# Antibody Fv design against a Myrtoideae TPD1 homolog

Target, TPD1 protein homolog 1-like from Myrtoideae (possibly a single domain): MAVFSHRRLVLHGSSSECTNRDISISQSRDSSSSGIPQFIVQIVNTCAAPRCSPSGIHLHCGWFASARVVNPRRFKRLSYDDCLVNGGEALNPSQIVRFTYSNSFMYPLVFKYAKFC

Starting Fv: VH: DVQLQESGPSLVKPSQTLSLTCSVTGDSISSNDWSWIRKFPGNRLEYMGYVSSSGSAKYNPSLKSRISITRDTSKNQYYLDLNSVTTEDTATYYCANIILDYWGQGTLVTVSA VL: DIVLTQSPATLSVTPGNSVSLSCRASQSVSIYLHWYQQKSHESPRLLIKYASTRASGIPSRFRGRGRGTRFRLSINSVETEDFGMYFCQQLFKMPYTFGGGTKLEIK

Folding the sequences together gives this model.
């Protein structure tokens, strides 16, 4: 890889790069539900650099399963401990991935990997 | 750039339905979620609800069965219908995207006999 | 509903001085707290999203911080264009409620 003396300064001259820390995942119990517990999940991109939106976002999700169908364009399990967010599409800062799932317990959903720029 | 513009009547009689249109340019309405918000006299803001990119809607429970938010993807518009209005529904109505970084200019709707 | 309490209701400041506005949530909203400015006869303007991320085009004198139930918006060296209403809003749980606002006015 050819490296010019000022290339890193230009490429790293701002705090605008998106990293895995900019993928925020939150869950809460839907207190309005009856019967099987329901959980509301929100996944957002908090990056200040809108020109670089992460895509191919995968989460650790164990054997994720839901008694109610979760829209697979929003979230689906591909294999053990591998769940795809947003159908692999870029998650720009103006979007929220939101879905509700039903199970007896809350899955720990944790960032696994994504393509950043 | 995304631009939103509210349109509809400025005066509605009590018990009627308030109907507003939001016209969106610079983005496809099917690629995001779209909100309605209102501001009452006295600077109180209320989130009314949204219509999702899939066409389903979620509403503020305080508006219960009075509210409907729909869309027409071919016109790139989404709509607010609020039934059985009273003078307490007098407010400035705004359309906006889901994270509220793009807002329409707002339209004042007065509910009066 | 998650209640957002903003304080103070009115904040008088001389231009050039710094201020801090408070927003407290009745239950945790994680980082899902946005700040808006609304000047007279204008639509609200997003300043800070997700507690601390400045929106596009917002000057660096605006800084947000907080997590959970307690949030602050700081304005360093207030300029005359900054006077107006400031609202917080949570985007954690529907309905996505707003605070009652803080009026920032010239002293």
């Amino acid at each position: 890889m050819a490296v010019f003396s000022h290339r890193r300064l230009v490429l790293h001259g701002s705090s605008s790069e998106c990293t895995n820390r900019d993928i925020s995942i939150s869950q809460s119990r839907d207190s309005s539900s009856s019967g099987i517990p329901q959980f509301i999940v929100q996944i957002v991109n908090t990056c200040a650099a809108p020109r670089c939106s992460p895509s191919g976002i995968h989460l650790h999700c164990g054997w994720f399963a839901s008694a109610r169908v979760v829209n697979p364009r929003r979230f689906k399990r591909l294999s053990y401990d591998d769940c795809l967010v947003n159908g692999g599409e870029a998650l720009n800062p103006s979007q929220i991935v939101r879905f509700t799932y039903s199970n007896s317990f809350m899955y720990p959903l944790v960032f696994k990997y994504a393509k950043f720029c | 750039d995304v631009q939103l513009q509210e349109s509809g009547p400025s005066l509605v009689k009590p018990s009627q339905t308030l109907s507003l249109t939001c016209s969106v340019t610079g983005d496809s309405i099917s690629s995001n979620d779209w909100s309605w918000i209102r501001k009452f006299p006295g600077n109180r803001l209320e989130y009314m609800g949204y219509v999702s990119s899939s066409g389903s809607a979620k509403y503020n429970p305080s508006l219960k069965s009075r509210i409907s938010i729909t869309r027409d993807t071919s016109k790139n518009q989404y709509y607010l219908d609020l039934n059985s209005v009273t003078t307490e529904d007098t407010a400035t109505y705004y359309c906006a995207n889901i994270i509220l970084d793009y807002w329409g200019q707002g339209t004042l709707v007065t509910v009066s006999a | 509903d998650i209640v957002l309490t903003q304080s103070p209701a009115t904040l008088s400041v001389t231009p050039g001085n710094s201020v801090s506005l408070s927003c407290r949530a009745s239950q945790s909203v994680s980082i899902y707290l946005h700040w808006y400015q609304q000047k007279s006869h204008e639509s609200p303007r997003l300043l800070i999203k997700y507690a601390s991320t400045r929106a596009s085009g917002i000057p660096s004198r605006f800084r947000g911080r907080g997590r959970g139930t307690r949030f602050r918006l700081s304005i360093n060296s207030v300029e005359t264009e900054d006077f107006g209403m400031y609202f917080c809003q949570q985007l954690f749980k529907m309905p996505y409620t707003f605070g009652g606002g803080t009026k920032l006015e010239i002293k």

The site centres on strands that present small residues (Ser26, Ser28, Val44) alongside Gln42, Ile96 and Arg98. Heavy- and light-chain residues carry the prefixes H: and L:, target residues have none, and numbering is sequential along each chain. All structures and binding effects here are computed; nothing was measured.

Mutant 1. With phenylalanine in place of L:Tyr32, the complex shows essentially unchanged predicted binding. This CDR-L1 ring still rests on Ser26, Gln42 and Val44, but loses its hydrogen bonds to Ser26 and the Gln42 backbone. The packing seems to matter more than the hydroxyl. Tyrosine stays.

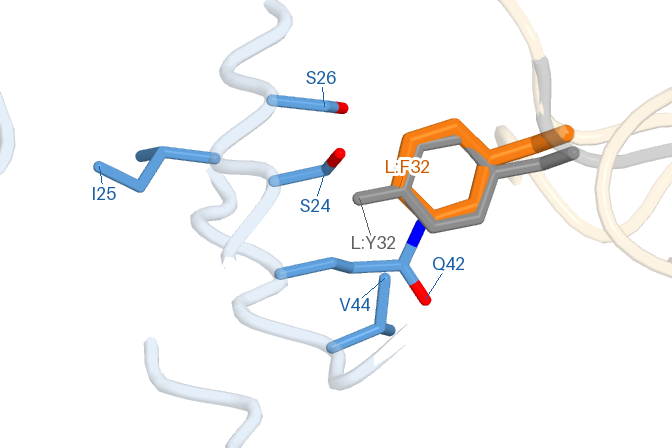
Phenylalanine (orange) in place of L:Tyr32 (gray), with target residues Ser26, Gln42 and Val44 in blue. In every panel, a dashed line is a polar contact in that particular model; some don't hold up in repeat predictions, and the text doesn't count them.

Mutant 2. The predicted interface with valine in place of H:Lys58 is about as good as that of the best design so far. Neither side chain makes steady target contact from this CDR-H2 position, which may explain the indifference. The mutation is set aside.

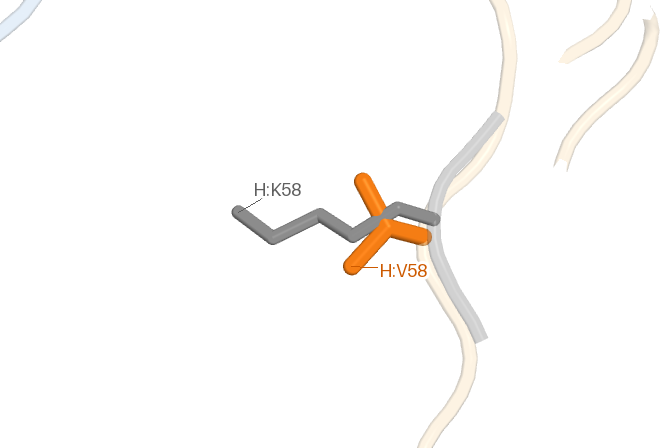
Valine in place of H:Lys58, with no target residue near enough to draw.

Mutant 3. The predicted effect of leucine in place of H:Ile98 is weaker binding. The CDR-H3 residue keeps its contact with Ile96 and adds Arg98. Polar contacts appear elsewhere, including a salt bridge from H:Lys58 to Asp30, while L:Thr53 leaves Ala48. These mostly added contacts do not explain the decline, and isoleucine stays.

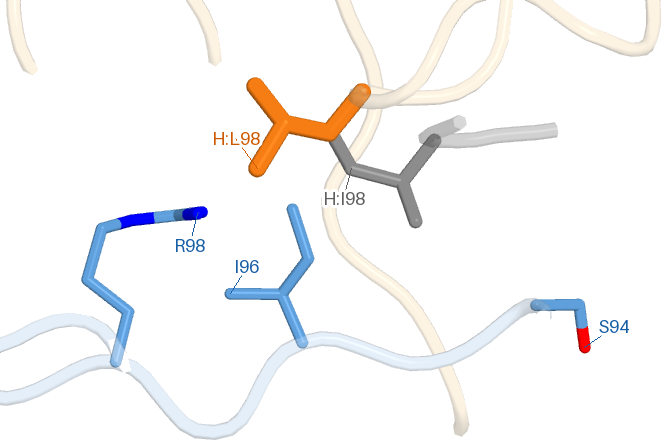
Leucine in place of H:Ile98, beside Ser94, Ile96 and Arg98.

Mutant 4. For serine in place of L:Phe92, predicted binding worsens sharply. The CDR-L3 phenylalanine lies against Ser28 while its backbone hydrogen-bonds to Gln42. The mutant cannot be placed reliably on the target, perhaps because serine is too small to cover that surface. It is dropped.

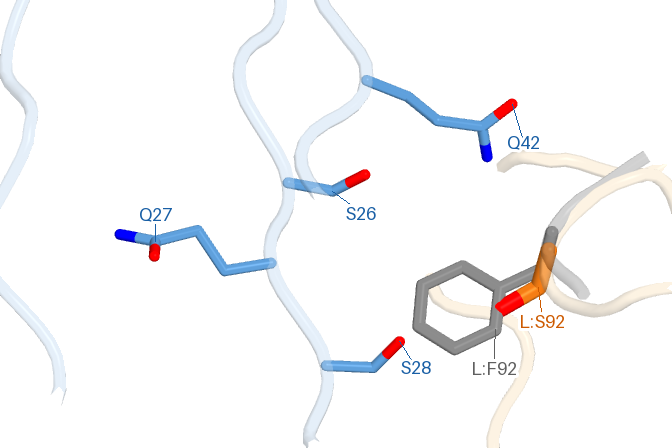
Serine in place of L:Phe92, overlaid on the earlier pose near Ser26, Ser28 and Gln42.

Mutant 5. Valine in place of L:Tyr32, with phenylalanine in place of L:Tyr50, is predicted to be a large impairment. The two tyrosines flank Val44, and the mutant has no dependable pose. Losing the ring at L:32 is a plausible cause, but the mutations are not separated, and neither is kept.

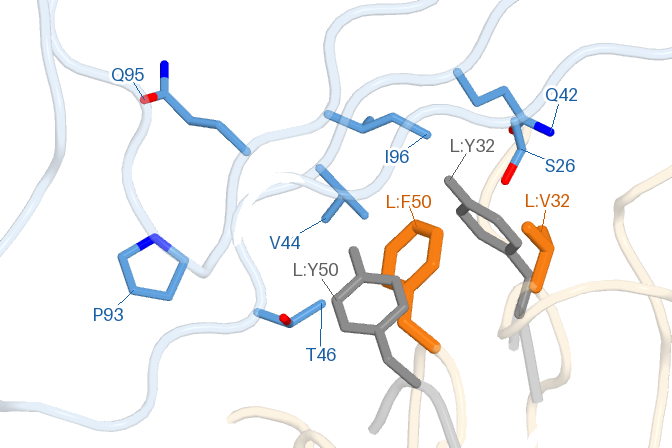
Valine in place of L:Tyr32 and phenylalanine in place of L:Tyr50, near Ser26, Gln42, Val44 and Thr46.

Mutant 6. With isoleucine in place of H:Asn97, binding is expected to fall far below that of the best design so far. The asparagine only grazes Ser94, so its contacts do not explain why the mutant's placement becomes uncertain. It may help shape CDR-H3, and it stays.

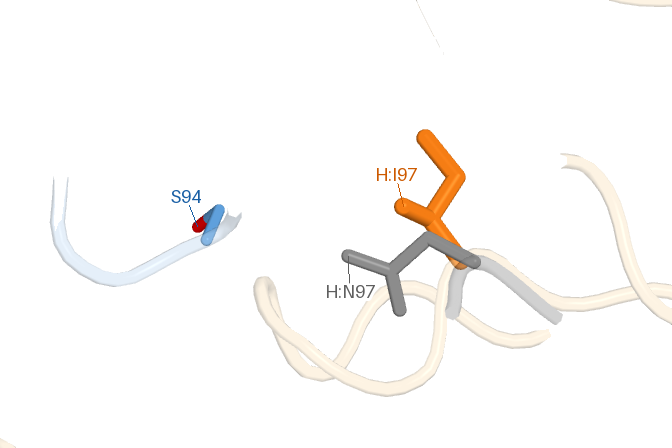
Isoleucine in place of H:Asn97, overlaid on the earlier pose near Ser94.

Mutant 7. Following the introduction of glutamine in place of L:Tyr50, the complex shows badly impaired predicted binding. The CDR-L2 ring covers Val44 and Thr46, a partly nonpolar patch that a flexible amide probably fits poorly. No trustworthy pose emerges, and tyrosine stays.

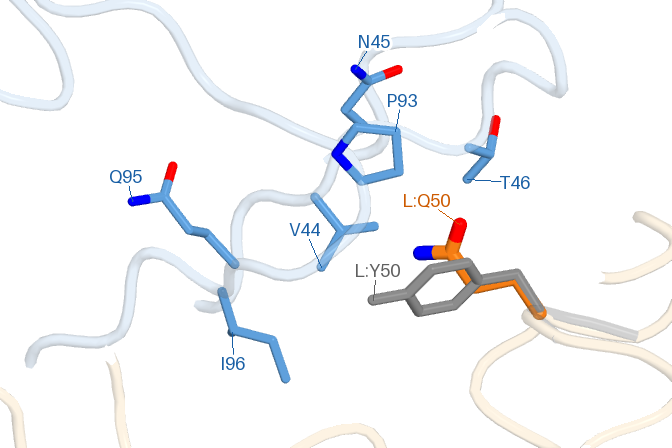
Glutamine in place of L:Tyr50, overlaid on the earlier pose near Val44, Thr46 and Ile96.

Mutant 8. The predicted interface with valine in place of H:Lys58 and tryptophan in place of L:Tyr96 is better than that of the best design so far. In CDR-L3, a hydrogen bond to Arg98 gives way to packing of the larger ring on Ile96. The valine just brushes Arg98, and L:Phe92 loses its backbone bond to Gln42. Valine alone was neutral in mutant 2, which points to the tryptophan or to the combination. Both are carried forward.

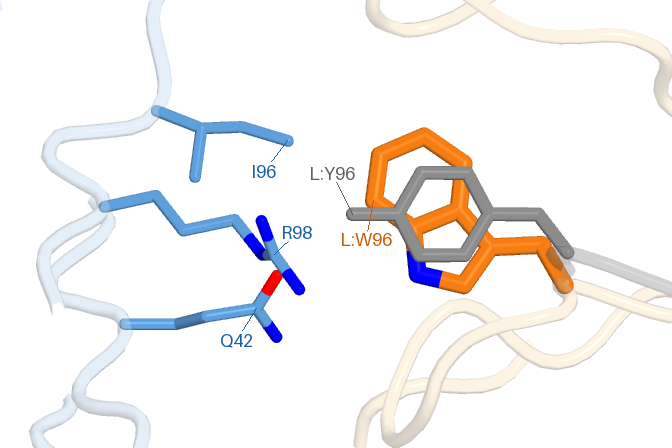
Tryptophan in place of L:Tyr96, with Gln42, Ile96 and Arg98.

Mutant 9. The expected effect of threonine in place of H:Ile99 and isoleucine in place of L:Leu91 is that modelled binding gets much weaker. H:Ile99 packs against Ser94 and Ile96, and the L:Leu91 backbone bonds to Gln42. Reduced nonpolar contact or a disturbed CDR-L3 backbone could each account for the unresolved pose. Both mutations are dropped.

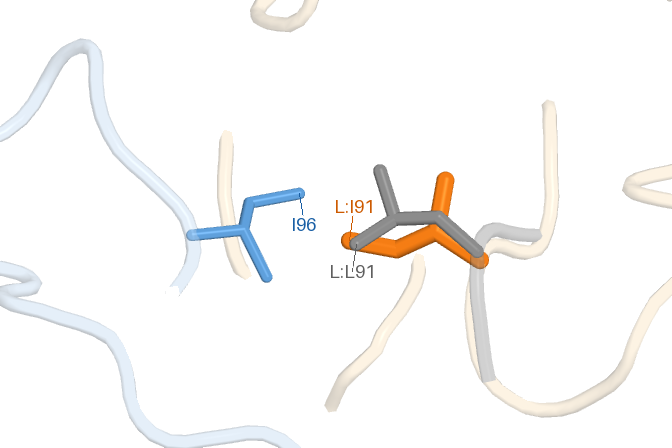
Isoleucine in place of L:Leu91, overlaid on the earlier pose near Ile96.

Mutant 10. For asparagine in place of L:Thr53, predicted binding worsens greatly. This CDR-L2 threonine hydrogen-bonds to the Thr46 backbone and touches Ala48. Asparagine is also polar, but its different reach and lack of a methyl group may spoil the fit. The mutant docks with little confidence, and threonine stays.

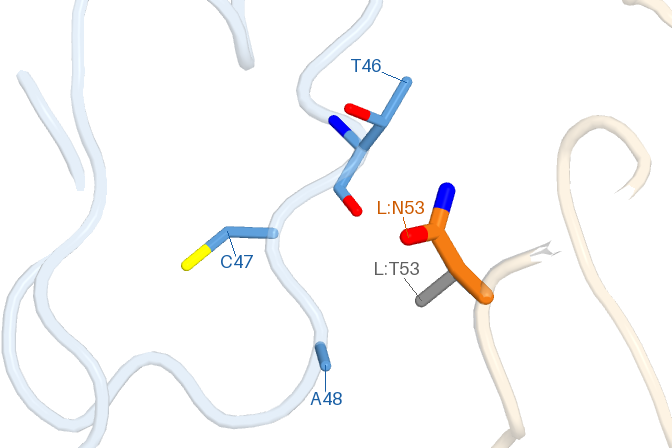
Asparagine in place of L:Thr53, overlaid on the earlier pose near Thr46, Cys47 and Ala48.

Mutant 11. Glutamine in place of L:Phe92 is expected to be a severe impairment. The ring that lies on Ser28 is gone, and again no reliable pose is found. Since both a short and a longer polar residue fare badly, the position appears to need a broad nonpolar face. Phenylalanine stays.

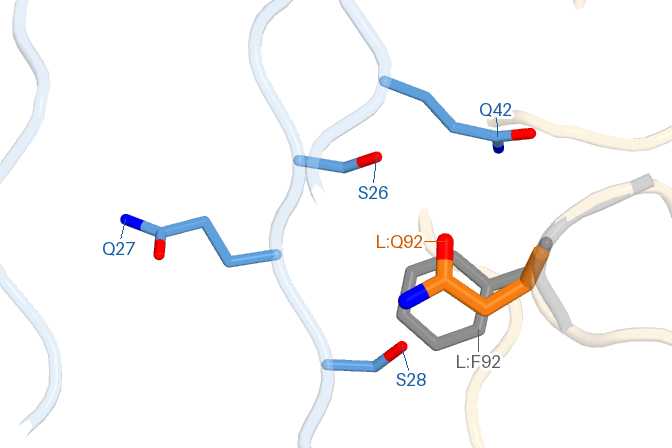
Glutamine in place of L:Phe92, overlaid on the earlier pose near Ser26, Ser28 and Gln42.

Mutant 12. With proline in place of H:Tyr50 and lysine in place of L:Ile31, binding is expected to drop steeply. The tyrosine now only skims Arg98, and the isoleucine skims Ser24 and Thr46, so contacts say little about the uncertain docking. Proline could distort the start of CDR-H2, though the lysine may also be responsible. Neither is kept.

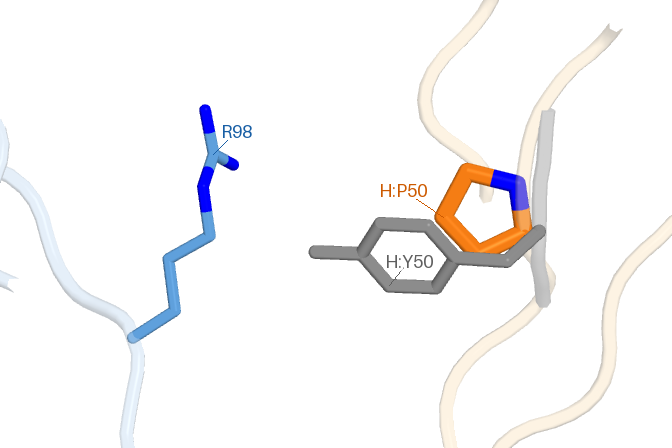
Proline in place of H:Tyr50, overlaid on the earlier pose near Arg98.

Mutant 13. With phenylalanine in place of L:Tyr32, now on the mutant 8 background, the complex shows improved predicted binding. The tyrosine's hydrogen bonds to Ser24 and Ser26 go, and the ring's packing extends from Ser26 and Val44 to Ser24 and Ile25. The pose shifts: H:Asp33 forms a salt bridge with Arg98, H:Ser53 bonds to Arg74 and H:Ser56 to Arg68. Meanwhile H:Ile99 leaves Ser94 and Ile96, and L:Thr53 loses its bond to Thr46. The same mutation was neutral in mutant 1, so its benefit seems to depend on the background and the shift. It is carried forward.

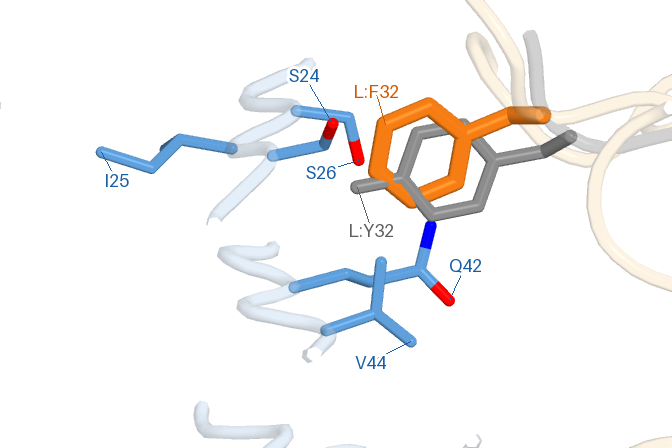
Phenylalanine in place of L:Tyr32, with Ser24, Ile25, Ser26 and Val44.

Mutant 14. The predicted interface with leucine in place of L:Ile31 is roughly equal to that of the best design so far. This CDR-L1 residue keeps Thr46 but lets go of Ser24. H:Pro61 gains contact with Ser31, while H:Ser56 loses Arg68. Either aliphatic shape seems acceptable, and isoleucine stays.

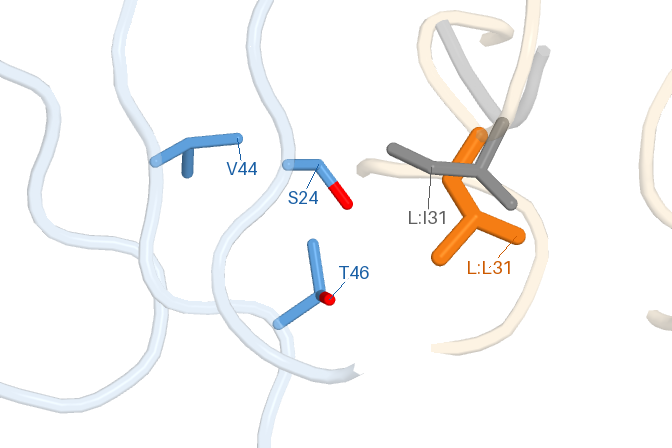
Leucine in place of L:Ile31, beside Ser24, Val44 and Thr46.

Mutant 15. The likely effect of asparagine in place of H:Asp33 and isoleucine in place of L:Phe32 is that predicted binding gets far weaker. One removes the CDR-H1 charge paired with Arg98, and the other removes the ring spanning Ser24 to Ser26 and Val44. Either could explain the lack of a credible pose, and both are dropped.

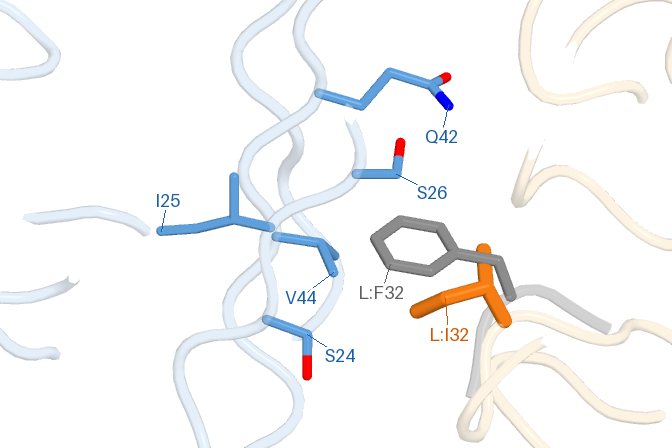
Isoleucine in place of L:Phe32, overlaid on the earlier pose near Ser24, Ile25, Ser26 and Val44.

Mutant 16. For leucine in place of L:Met94, predicted binding improves. The CDR-L3 residue retains its backbone bond to Ser28 and its contact with Ile40, and now also packs against Ser28 and Asp30. H:Val58 gives up Ile40 and L:Lys93 gives up Ser28. The branched side chain probably fills this spot more snugly, and it is carried forward.

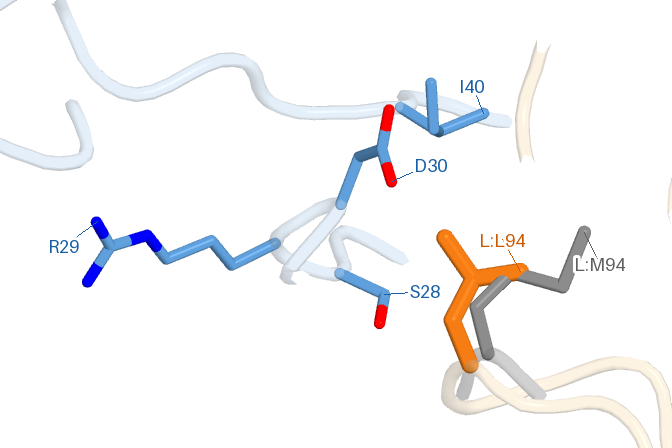
Leucine in place of L:Met94, with Ser28, Asp30 and Ile40.

Mutant 17. Leucine in place of H:Ser54 is predicted to be a wash. The CDR-H2 serine hardly reaches Arg68, and leucine finds no steady partner. The H:Asp33 salt bridge and the contact of L:Tyr50 with Ser94 disappear without evident cost, suggesting that neither is indispensable. Serine stays.

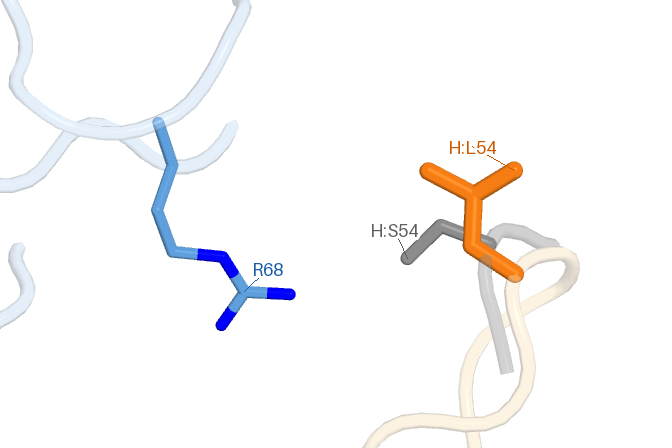
Leucine in place of H:Ser54, near Arg68.

The best design overall is mutant 16, which carries H:Val58, L:Phe32, L:Leu94 and L:Trp96. It is predicted to bind far better than the starting Fv, with a confidently modelled interface.

Final Fv: VH: DVQLQESGPSLVKPSQTLSLTCSVTGDSISSNDWSWIRKFPGNRLEYMGYVSSSGSAVYNPSLKSRISITRDTSKNQYYLDLNSVTTEDTATYYCANIILDYWGQGTLVTVSA VL: DIVLTQSPATLSVTPGNSVSLSCRASQSVSIFLHWYQQKSHESPRLLIKYASTRASGIPSRFRGRGRGTRFRLSINSVETEDFGMYFCQQLFKLPWTFGGGTKLEIK

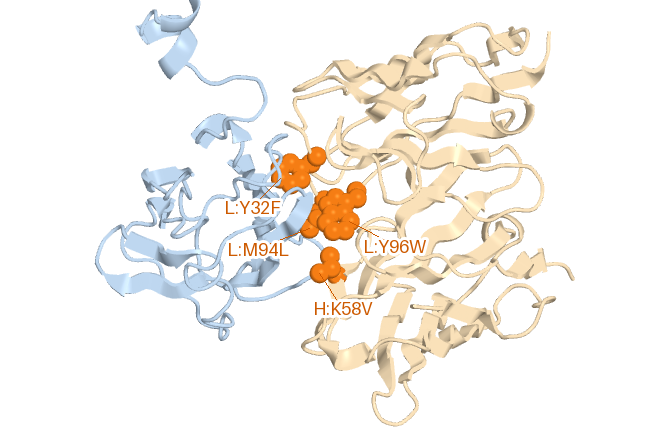
The final complex, with the target in pale blue, the binder in pale orange and the side chains that differ from the start as orange spheres.

The predictions favor an interface carried largely by nonpolar light-chain side chains lying across the target's strands. They call for rings at L:32 (phenylalanine over Ser24 to Ser26, Gln42 and Val44), L:50 (tyrosine over Val44, Ser94 and Ile96) and L:92 (phenylalanine, finally on Ser26). Leucine suits L:94 beside Ile40, and backbone bonds from L:91 to Gln42 and L:94 to Ser28 accompany this packing. Tryptophan at L:96 is favored together with H:Val58, although its Ile96 contact does not persist in the final model.

On the heavy chain, isoleucine is preferred to leucine at H:98, which ends up against Arg98. H:Asp33 and H:Ser56 supply polar partners for Arg98 and Arg68, though both contacts can lapse with little predicted effect. H:Tyr59 and H:Lys64 meet Ser32 but were never varied.

The predictions argue against polar replacements for the rings at L:50 and L:92, isoleucine for H:Asn97 and asparagine for L:Thr53. Aliphatic residues at L:32 and proline at H:50 also look risky, though they were tried only alongside other mutations.